The target was a putative beta-lactamase-inhibitor-like, PepSY-like domain-containing protein from unclassified bacteria, and the sequence used may be a single domain of it.

Target sequence: MKHTPLFALTLLTAVSLTSCRHHDGQTAAVDALPATAQTFVQTHFSDKQVAAVRHDRDILDGDYEVIFTDGASIDFTRSGAWEEVKDRDADGVPAAIIPQPILDHVAANHAGQHVVQISREATGYDVELSSTLELEFDANGVFLRYDN

The site lay toward the target's C-terminus, and the binder was a 91-residue helical minibinder.

Starting design: RKPKRLELIWMQLEAAGQTRVSKEELKEIMKAESGRHEDVPDDLVDEVVDEVFRERGLGDGGEISDAASYHAYASDAFNRVIMEHPRRQRQ

In silico complex, binder last:
């Protein structure tokens, strides 16, 4: 029952079954995401380890949630577009995800703070800062109000 | 969606039997709530709340007496305080 030597930790699967075997459910769980969501995770969160991928099965078009071992998370639509990112580590939500006008507002008005949560929908963005302050922006990233 | 914190404050006041909020009480609410997020000077809060009461028509002696008025006054005051604070710090 020996695995082939095609892996760093000798895989237990016979080479005749597959040449590309997942070692754990985390890799298989990521593969269940839409391709767009997989690319998003690889692009912006490659430094994190996935702890779980959840699929909401209560509705026909269910959403996906990726949860990282450090507690960060991403919600995706059924099509794989991101809806919400939570990242409360020291750097917060990666700046590349955040529309520039939103980053500009935070830098100009809330020096020393960073984004720890961002969600979007057709009408705009909801943002939470490291101070727990909550902001709303329109779809173009124009500041609307503080909504605590 | 969860109720916002300003809404929860009104609900707590109602549960305690309070149905009116004076200008001075709104000042204390705004000092507490804005201070949760940033180090906001008390005189900025006082100035903003005075302005909100004047502009919205209750004047110095009026009191907020329903949830809709409370939300209008409190949200307006909170937004003005948070927007103005960083501008004064840059000066």

On the target, the site comprised strand residues Thr132, Leu133, Glu136, Arg145, Tyr146 and Asp147, helix residues Ala108 and Asn109, and loop residues His110, Gln113, Ser131, Phe143 and the terminal Asn148. The binder met it with its N-terminus, helix 2 and the following loop, and helix 4. All structures and binding outcomes here were computed predictions, with nothing measured in the lab. Each variant was made from and compared with the parent sequence, meaning the best design up to that point.

R90I was predicted to leave binding about the same. Arg90, in binder helix 4, had hydrogen bonded to the backbone of target Ala108, whereas isoleucine made no lasting contact. That bond apparently contributed little in the starting design, and the change was not kept.

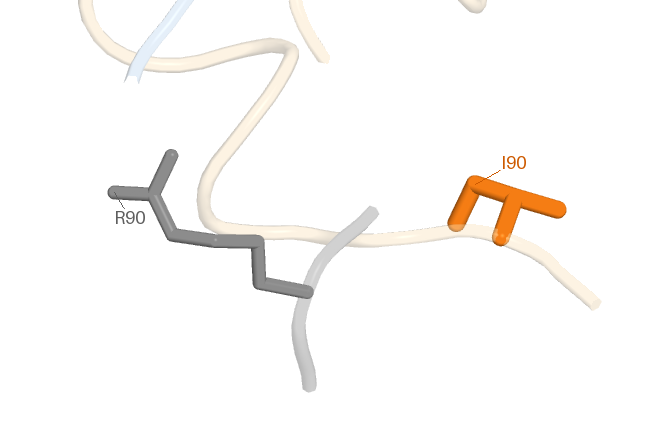
R90I, with the old binder overlaid on the new pose, the old side chain gray and the new one orange; target residues, blue in these close-ups, are too distant to appear here. In every panel, a dashed line is a polar contact in that particular model; the text follows the consensus of the predictions, so the two can differ.

L6N/R36I was predicted to impair binding severely. Leu6, in binder helix 1, had formed a backbone-to-backbone hydrogen bond with target Asn148, while Arg36 in helix 2 only grazed target Ser131. The variant could not be placed reliably on the target and was dropped. Asparagine has the same backbone groups as leucine, so any harm at position 6 was probably indirect, but the effects of the two changes could not be separated.

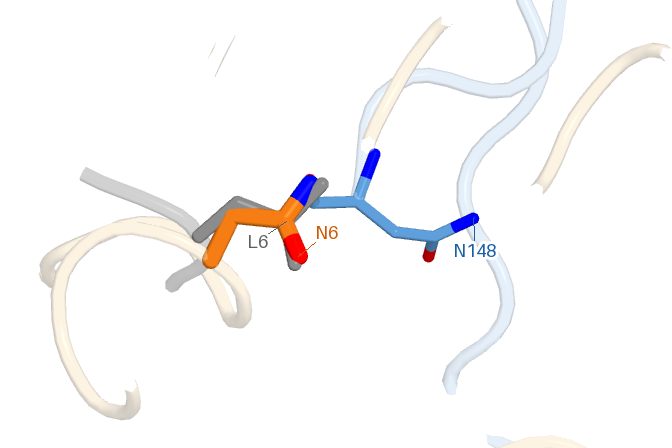
L6N beside target Asn148.

With I82S, predicted binding was greatly impaired. Ile82 in binder helix 4 had rested against target Leu133 and Tyr146, and the serine variant had no dependable bound pose. A small polar side chain probably could not cover this hydrophobic patch. The change was discarded.

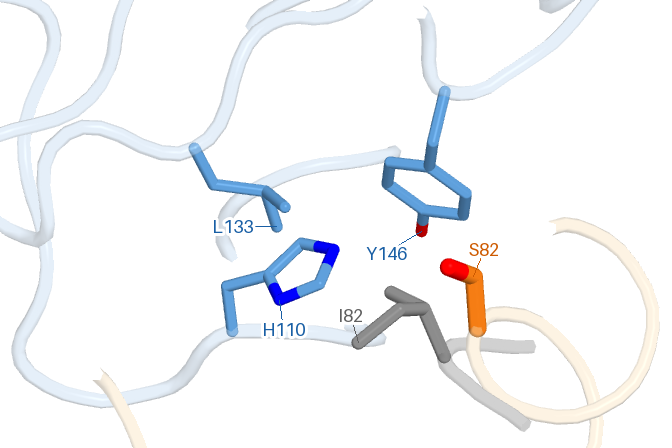
I82S overlaid on the earlier pose, with target His110, Leu133 and Tyr146.

K4I was predicted to impair binding sharply. Lys4, in the binder's N-terminal loop, had formed a salt bridge with target Glu134 and lain against Asp147 and Asn148. With isoleucine there, no convincing complex emerged, suggesting that this acidic part of the target needed a positive partner. Lysine stayed.

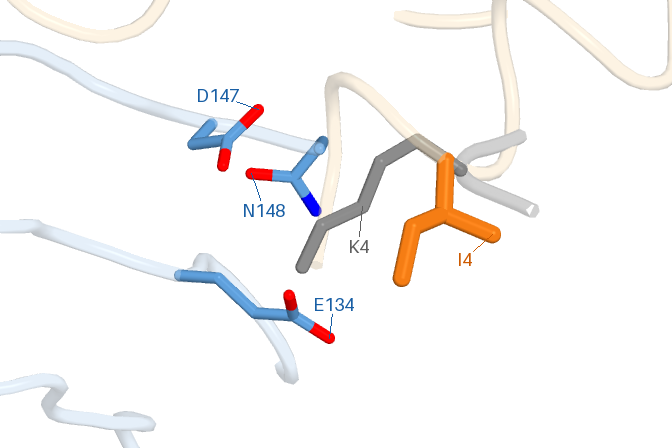
K4I overlaid on the earlier pose, with target Glu134, Asp147 and Asn148.

For N79M, the prediction was a large impairment of binding. Asn79 in binder helix 4 had contacted target Arg145 and Tyr146 and hydrogen bonded to the Tyr146 backbone. Methionine lacks the amide for such a bond, which may explain why the variant's placement became uncertain. It was set aside.

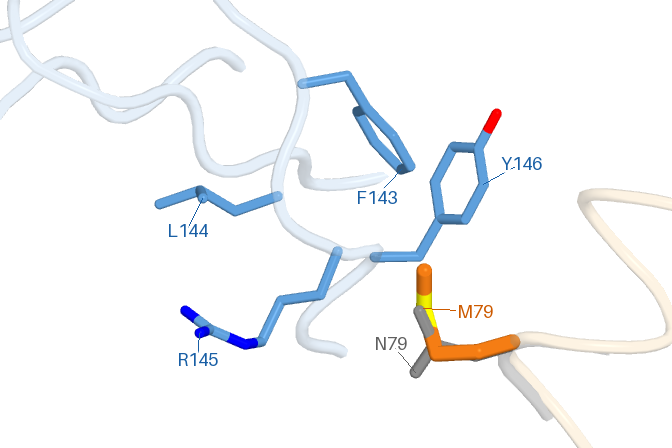
N79M overlaid on the earlier pose, with target Phe143, Leu144, Arg145 and Tyr146.

H37L made little difference to predicted binding. His37 in binder helix 2 had hydrogen bonded to target Thr132, Asn148 and the Ser131 backbone, and pressed against Thr132 and Leu133. Leucine made only nonpolar contacts, with Ser131 and Leu133. Elsewhere, binder Leu6 gained contact with Asn148 and Arg36 bonded to Thr132, while Pro86 and Arg90 lost their contacts with the target helix. The gains may have offset the losses, and the parent sequence stayed as it was.

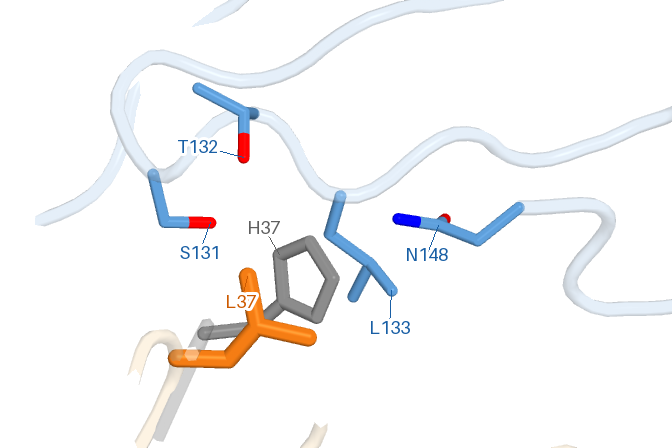
H37L with target Ser131, Thr132, Leu133 and Asn148.

I82M was predicted to improve binding. Methionine lay against target Leu133 and Tyr146, as isoleucine had. In addition, binder Arg5 and Leu6 now nestled against target Asn148, and binder Glu33 hydrogen bonded to it. A flexible, unbranched side chain may have kept the hydrophobic patch covered while letting the binder settle around the target's C-terminus. This variant became the parent sequence.

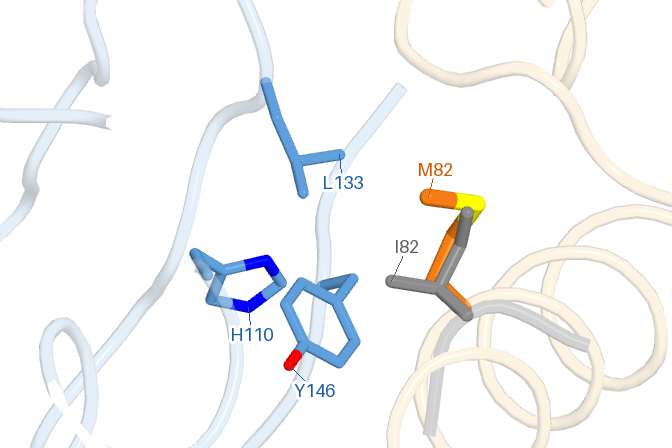
I82M with target His110, Leu133 and Tyr146.

Predicted binding was essentially unchanged by H85N. Neither side chain at this helix 4 position touched the target consistently. Binder Arg88 gained contact with target His110 and hydrogen bonds to Tyr146 and the Asn109 backbone. However, binder Phe78 lost contact with Asp147, Pro86 with Asn109, and Arg90 with the Ala108 backbone. The exchange seemed to bring no net benefit and was not carried forward.

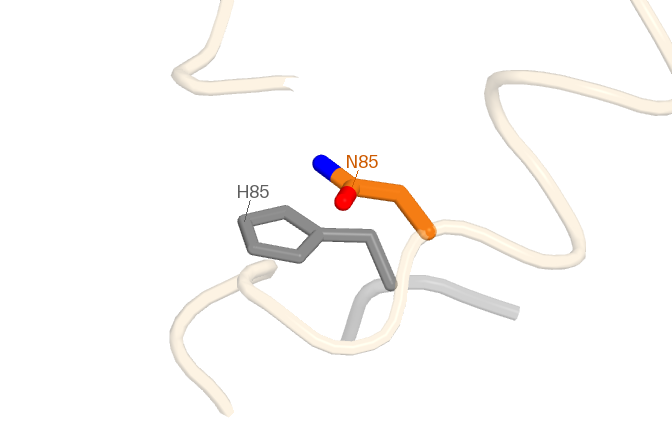
H85N, with no target residue near enough to be drawn.

P86A improved predicted binding. Like proline, alanine in binder helix 4 sat against target Asn109. Binder Arg90 gave up its bond to the Ala108 backbone and came to lie against Asn109, while Phe78 lost contact with Asp147. Proline cannot donate a helical backbone hydrogen bond, so alanine may have made this end of the helix more regular while staying small enough to fit. The change joined I82M in the parent sequence.

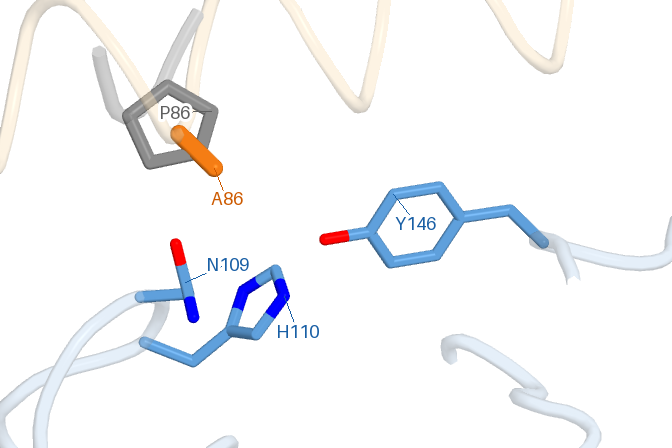
P86A with target Asn109, His110 and Tyr146.

E33D was predicted to impair binding markedly. Both glutamate and the shorter aspartate at this position in binder helix 2 hydrogen bonded to target Asn148, so the contacts did not explain the result. Aspartate's lower helix propensity was one possible cause. Glutamate was retained.

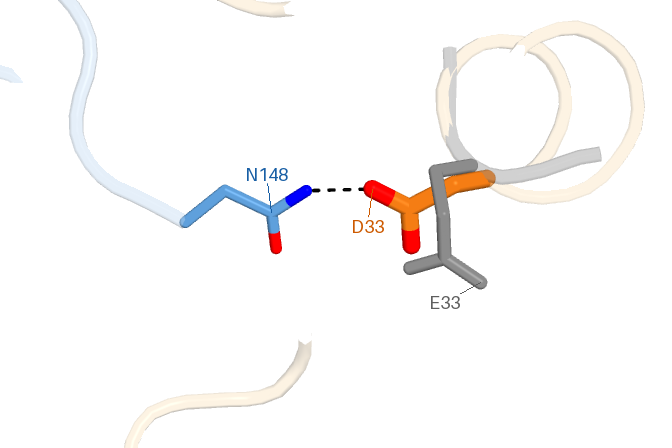
E33D beside target Asn148.

A86N heavily impaired predicted binding. Where binder Ala86 had sat against target Asn109, asparagine hydrogen bonded to His110 and Tyr146. The binder shifted on the target, and its Arg5 side contact and Glu33 hydrogen bond with Asn148 were lost. The larger side chain probably could not fit without moving the binder, despite the new bonds. The variant was dropped.

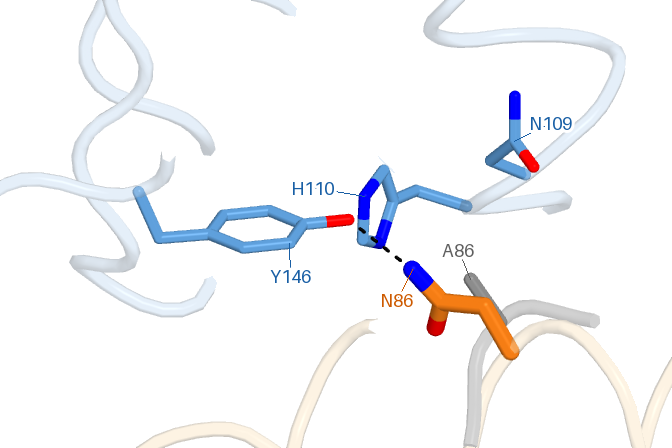
A86N with target Asn109, His110 and Tyr146.

With A86S, binding was predicted to stay about level. Serine preserved the contact with target Asn109 and added hydrogen bonds to its backbone and to Tyr146. The same Arg5 and Glu33 contacts with Asn148 were lost as with asparagine, so those losses alone did not account for the previous result. Small size seemed to matter more here than hydrogen bonding, and alanine remained in the parent sequence.

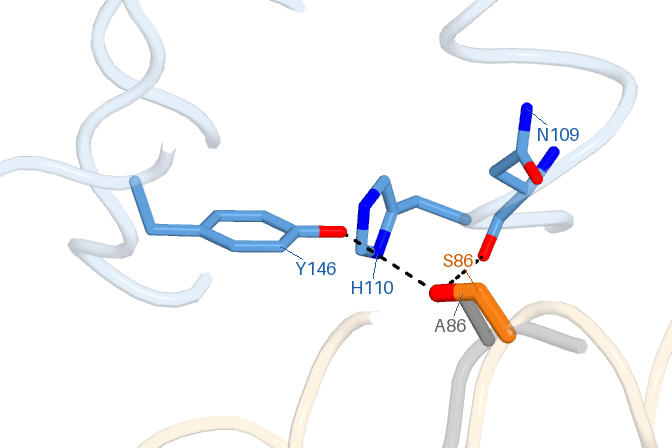
A86S with target Asn109, His110 and Tyr146.

R90A was predicted to impair binding. In this parent sequence, binder Arg90 lay along target Ala108 and Asn109 and hydrogen bonded to Asn109. Alanine only brushed Ala108, although binder Phe78 regained contact with Asp147. Since R90I had been neutral in the starting design, arginine may have become useful only once it lay against the target helix. The change was not adopted.

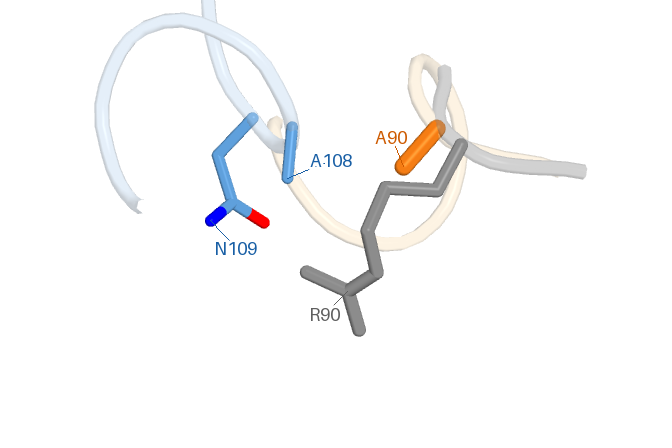
R90A with target Ala108 and Asn109.

R90Q also impaired predicted binding. Glutamine kept a hydrogen bond to target Asn109 but lacked arginine's close packing against Ala108 and Asn109. The bond alone was apparently insufficient, which pointed to a role for arginine's length or charge. Arg90 was kept.

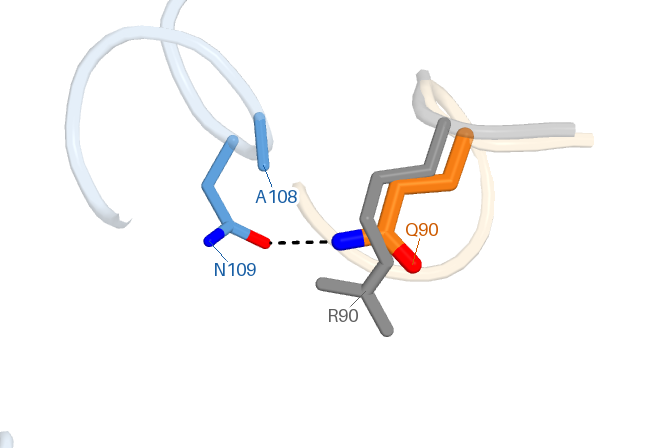
R90Q with target Ala108 and Asn109.

For M82W, binding was predicted to be impaired. Tryptophan still covered target Leu133 and Tyr146, and binder Phe78 gained contact with Asp147. However, binder Lys4 lost a salt bridge with Asp147, and Glu38, in the loop after helix 2, lost its hydrogen bonds to His110 and Gln113. The bulky ring may have disturbed the fit on either side of the patch, and methionine stayed.

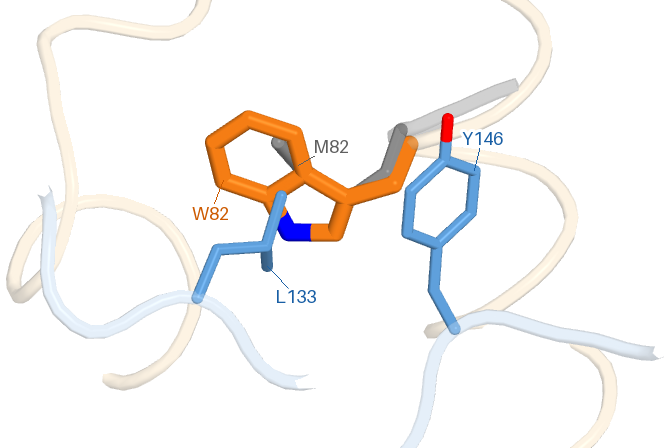
M82W with target Leu133 and Tyr146.

T19D/M83V was predicted to improve binding. Position 19, in a binder loop, had no persistent target contact as either residue. In helix 4, valine lay against target Tyr146 as methionine had, and binder Phe78 regained contact with Asp147. The shorter side chain might have allowed closer seating, but neither change was tested alone, so neither could be credited. Both entered the parent sequence.

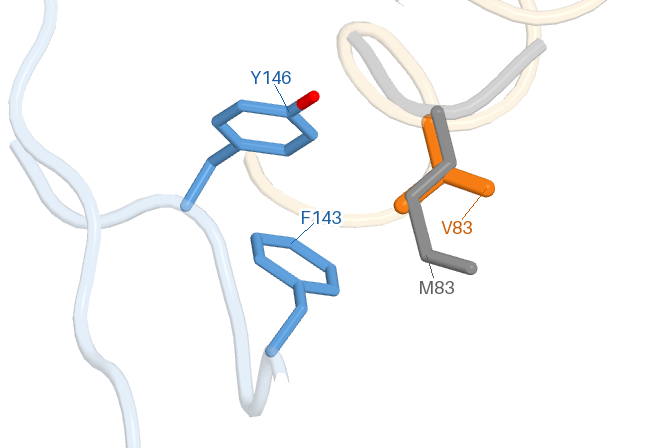
M83V with target Phe143 and Tyr146.

R5D/E38N was predicted to impair binding drastically. Arg5 in binder helix 1 had lain against target Asn148 and shared a backbone-to-backbone hydrogen bond with it, while binder Glu38 had bonded to His110 and Gln113. The variant yielded no trustworthy pose and was discarded. A negative charge near the target's acidic C-terminus, a shorter and neutral residue at position 38, or both could have been responsible.

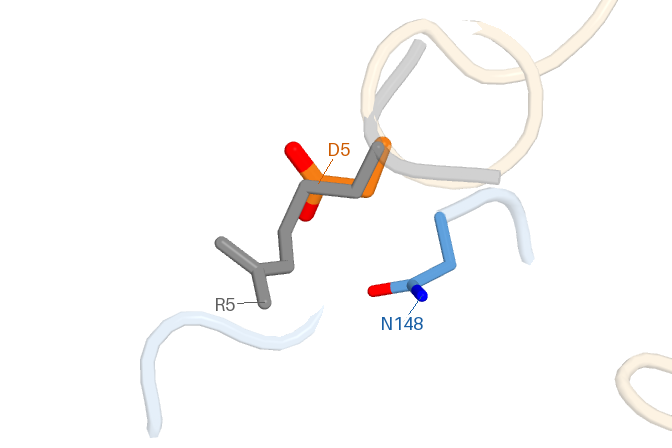
R5D overlaid on the earlier pose, beside target Asn148.

E55D had no appreciable effect on predicted binding. Neither residue at this position in binder helix 3 made sustained contact with the target, consistent with a conservative change outside the interface. It was not kept.

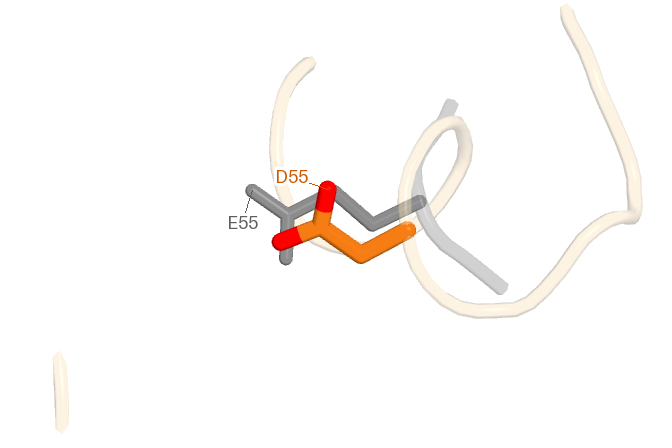
E55D, with no target residue near enough to be drawn.

The best design overall carried T19D/I82M/M83V/P86A. It was predicted to bind far better than the starting design, and its interface was modelled with confidence.

Final design: RKPKRLELIWMQLEAAGQDRVSKEELKEIMKAESGRHEDVPDDLVDEVVDEVFRERGLGDGGEISDAASYHAYASDAFNRVMVEHARRQRQ

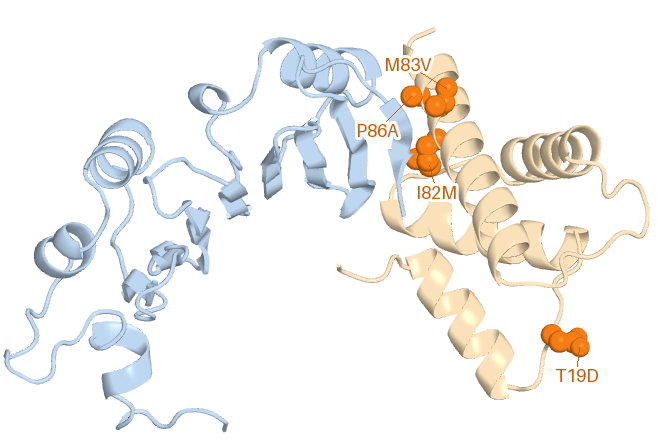
The final complex, with the target pale blue, the binder pale orange and side chains that differ from the start as orange spheres.

The predictions favored a binder that covered target Leu133 and Tyr146 with hydrophobic side chains from helix 4. Phe78 and Val83 supplied part of this surface, and position 82 did best with flexible methionine, ahead of isoleucine, bulky tryptophan and polar serine. Beside the patch, Asn79 was preferred to methionine, probably for its bond to the Tyr146 backbone. Against the target helix, the predictions favored a small residue at position 86, alanine or serine over proline or asparagine, together with the long side chain of Arg90.

At the target's C-terminus, they favored positively charged Lys4, which paired with Glu136 and Asp147 in the final design. Target Asn148 was held by the backbones of binder Arg5 and Leu6 and by hydrogen bonds from Glu33, Arg36 and His37, while binder Glu38 bonded to target His110 and Gln113. Position 37 tolerated leucine, but shortening Glu33 to aspartate was strongly disfavored, as were the paired changes L6N/R36I and R5D/E38N. Overall, the predictions argued against removing the charge at position 4, underfilling or crowding the hydrophobic patch, and adding hydrogen bonds at the cost of the binder's fit.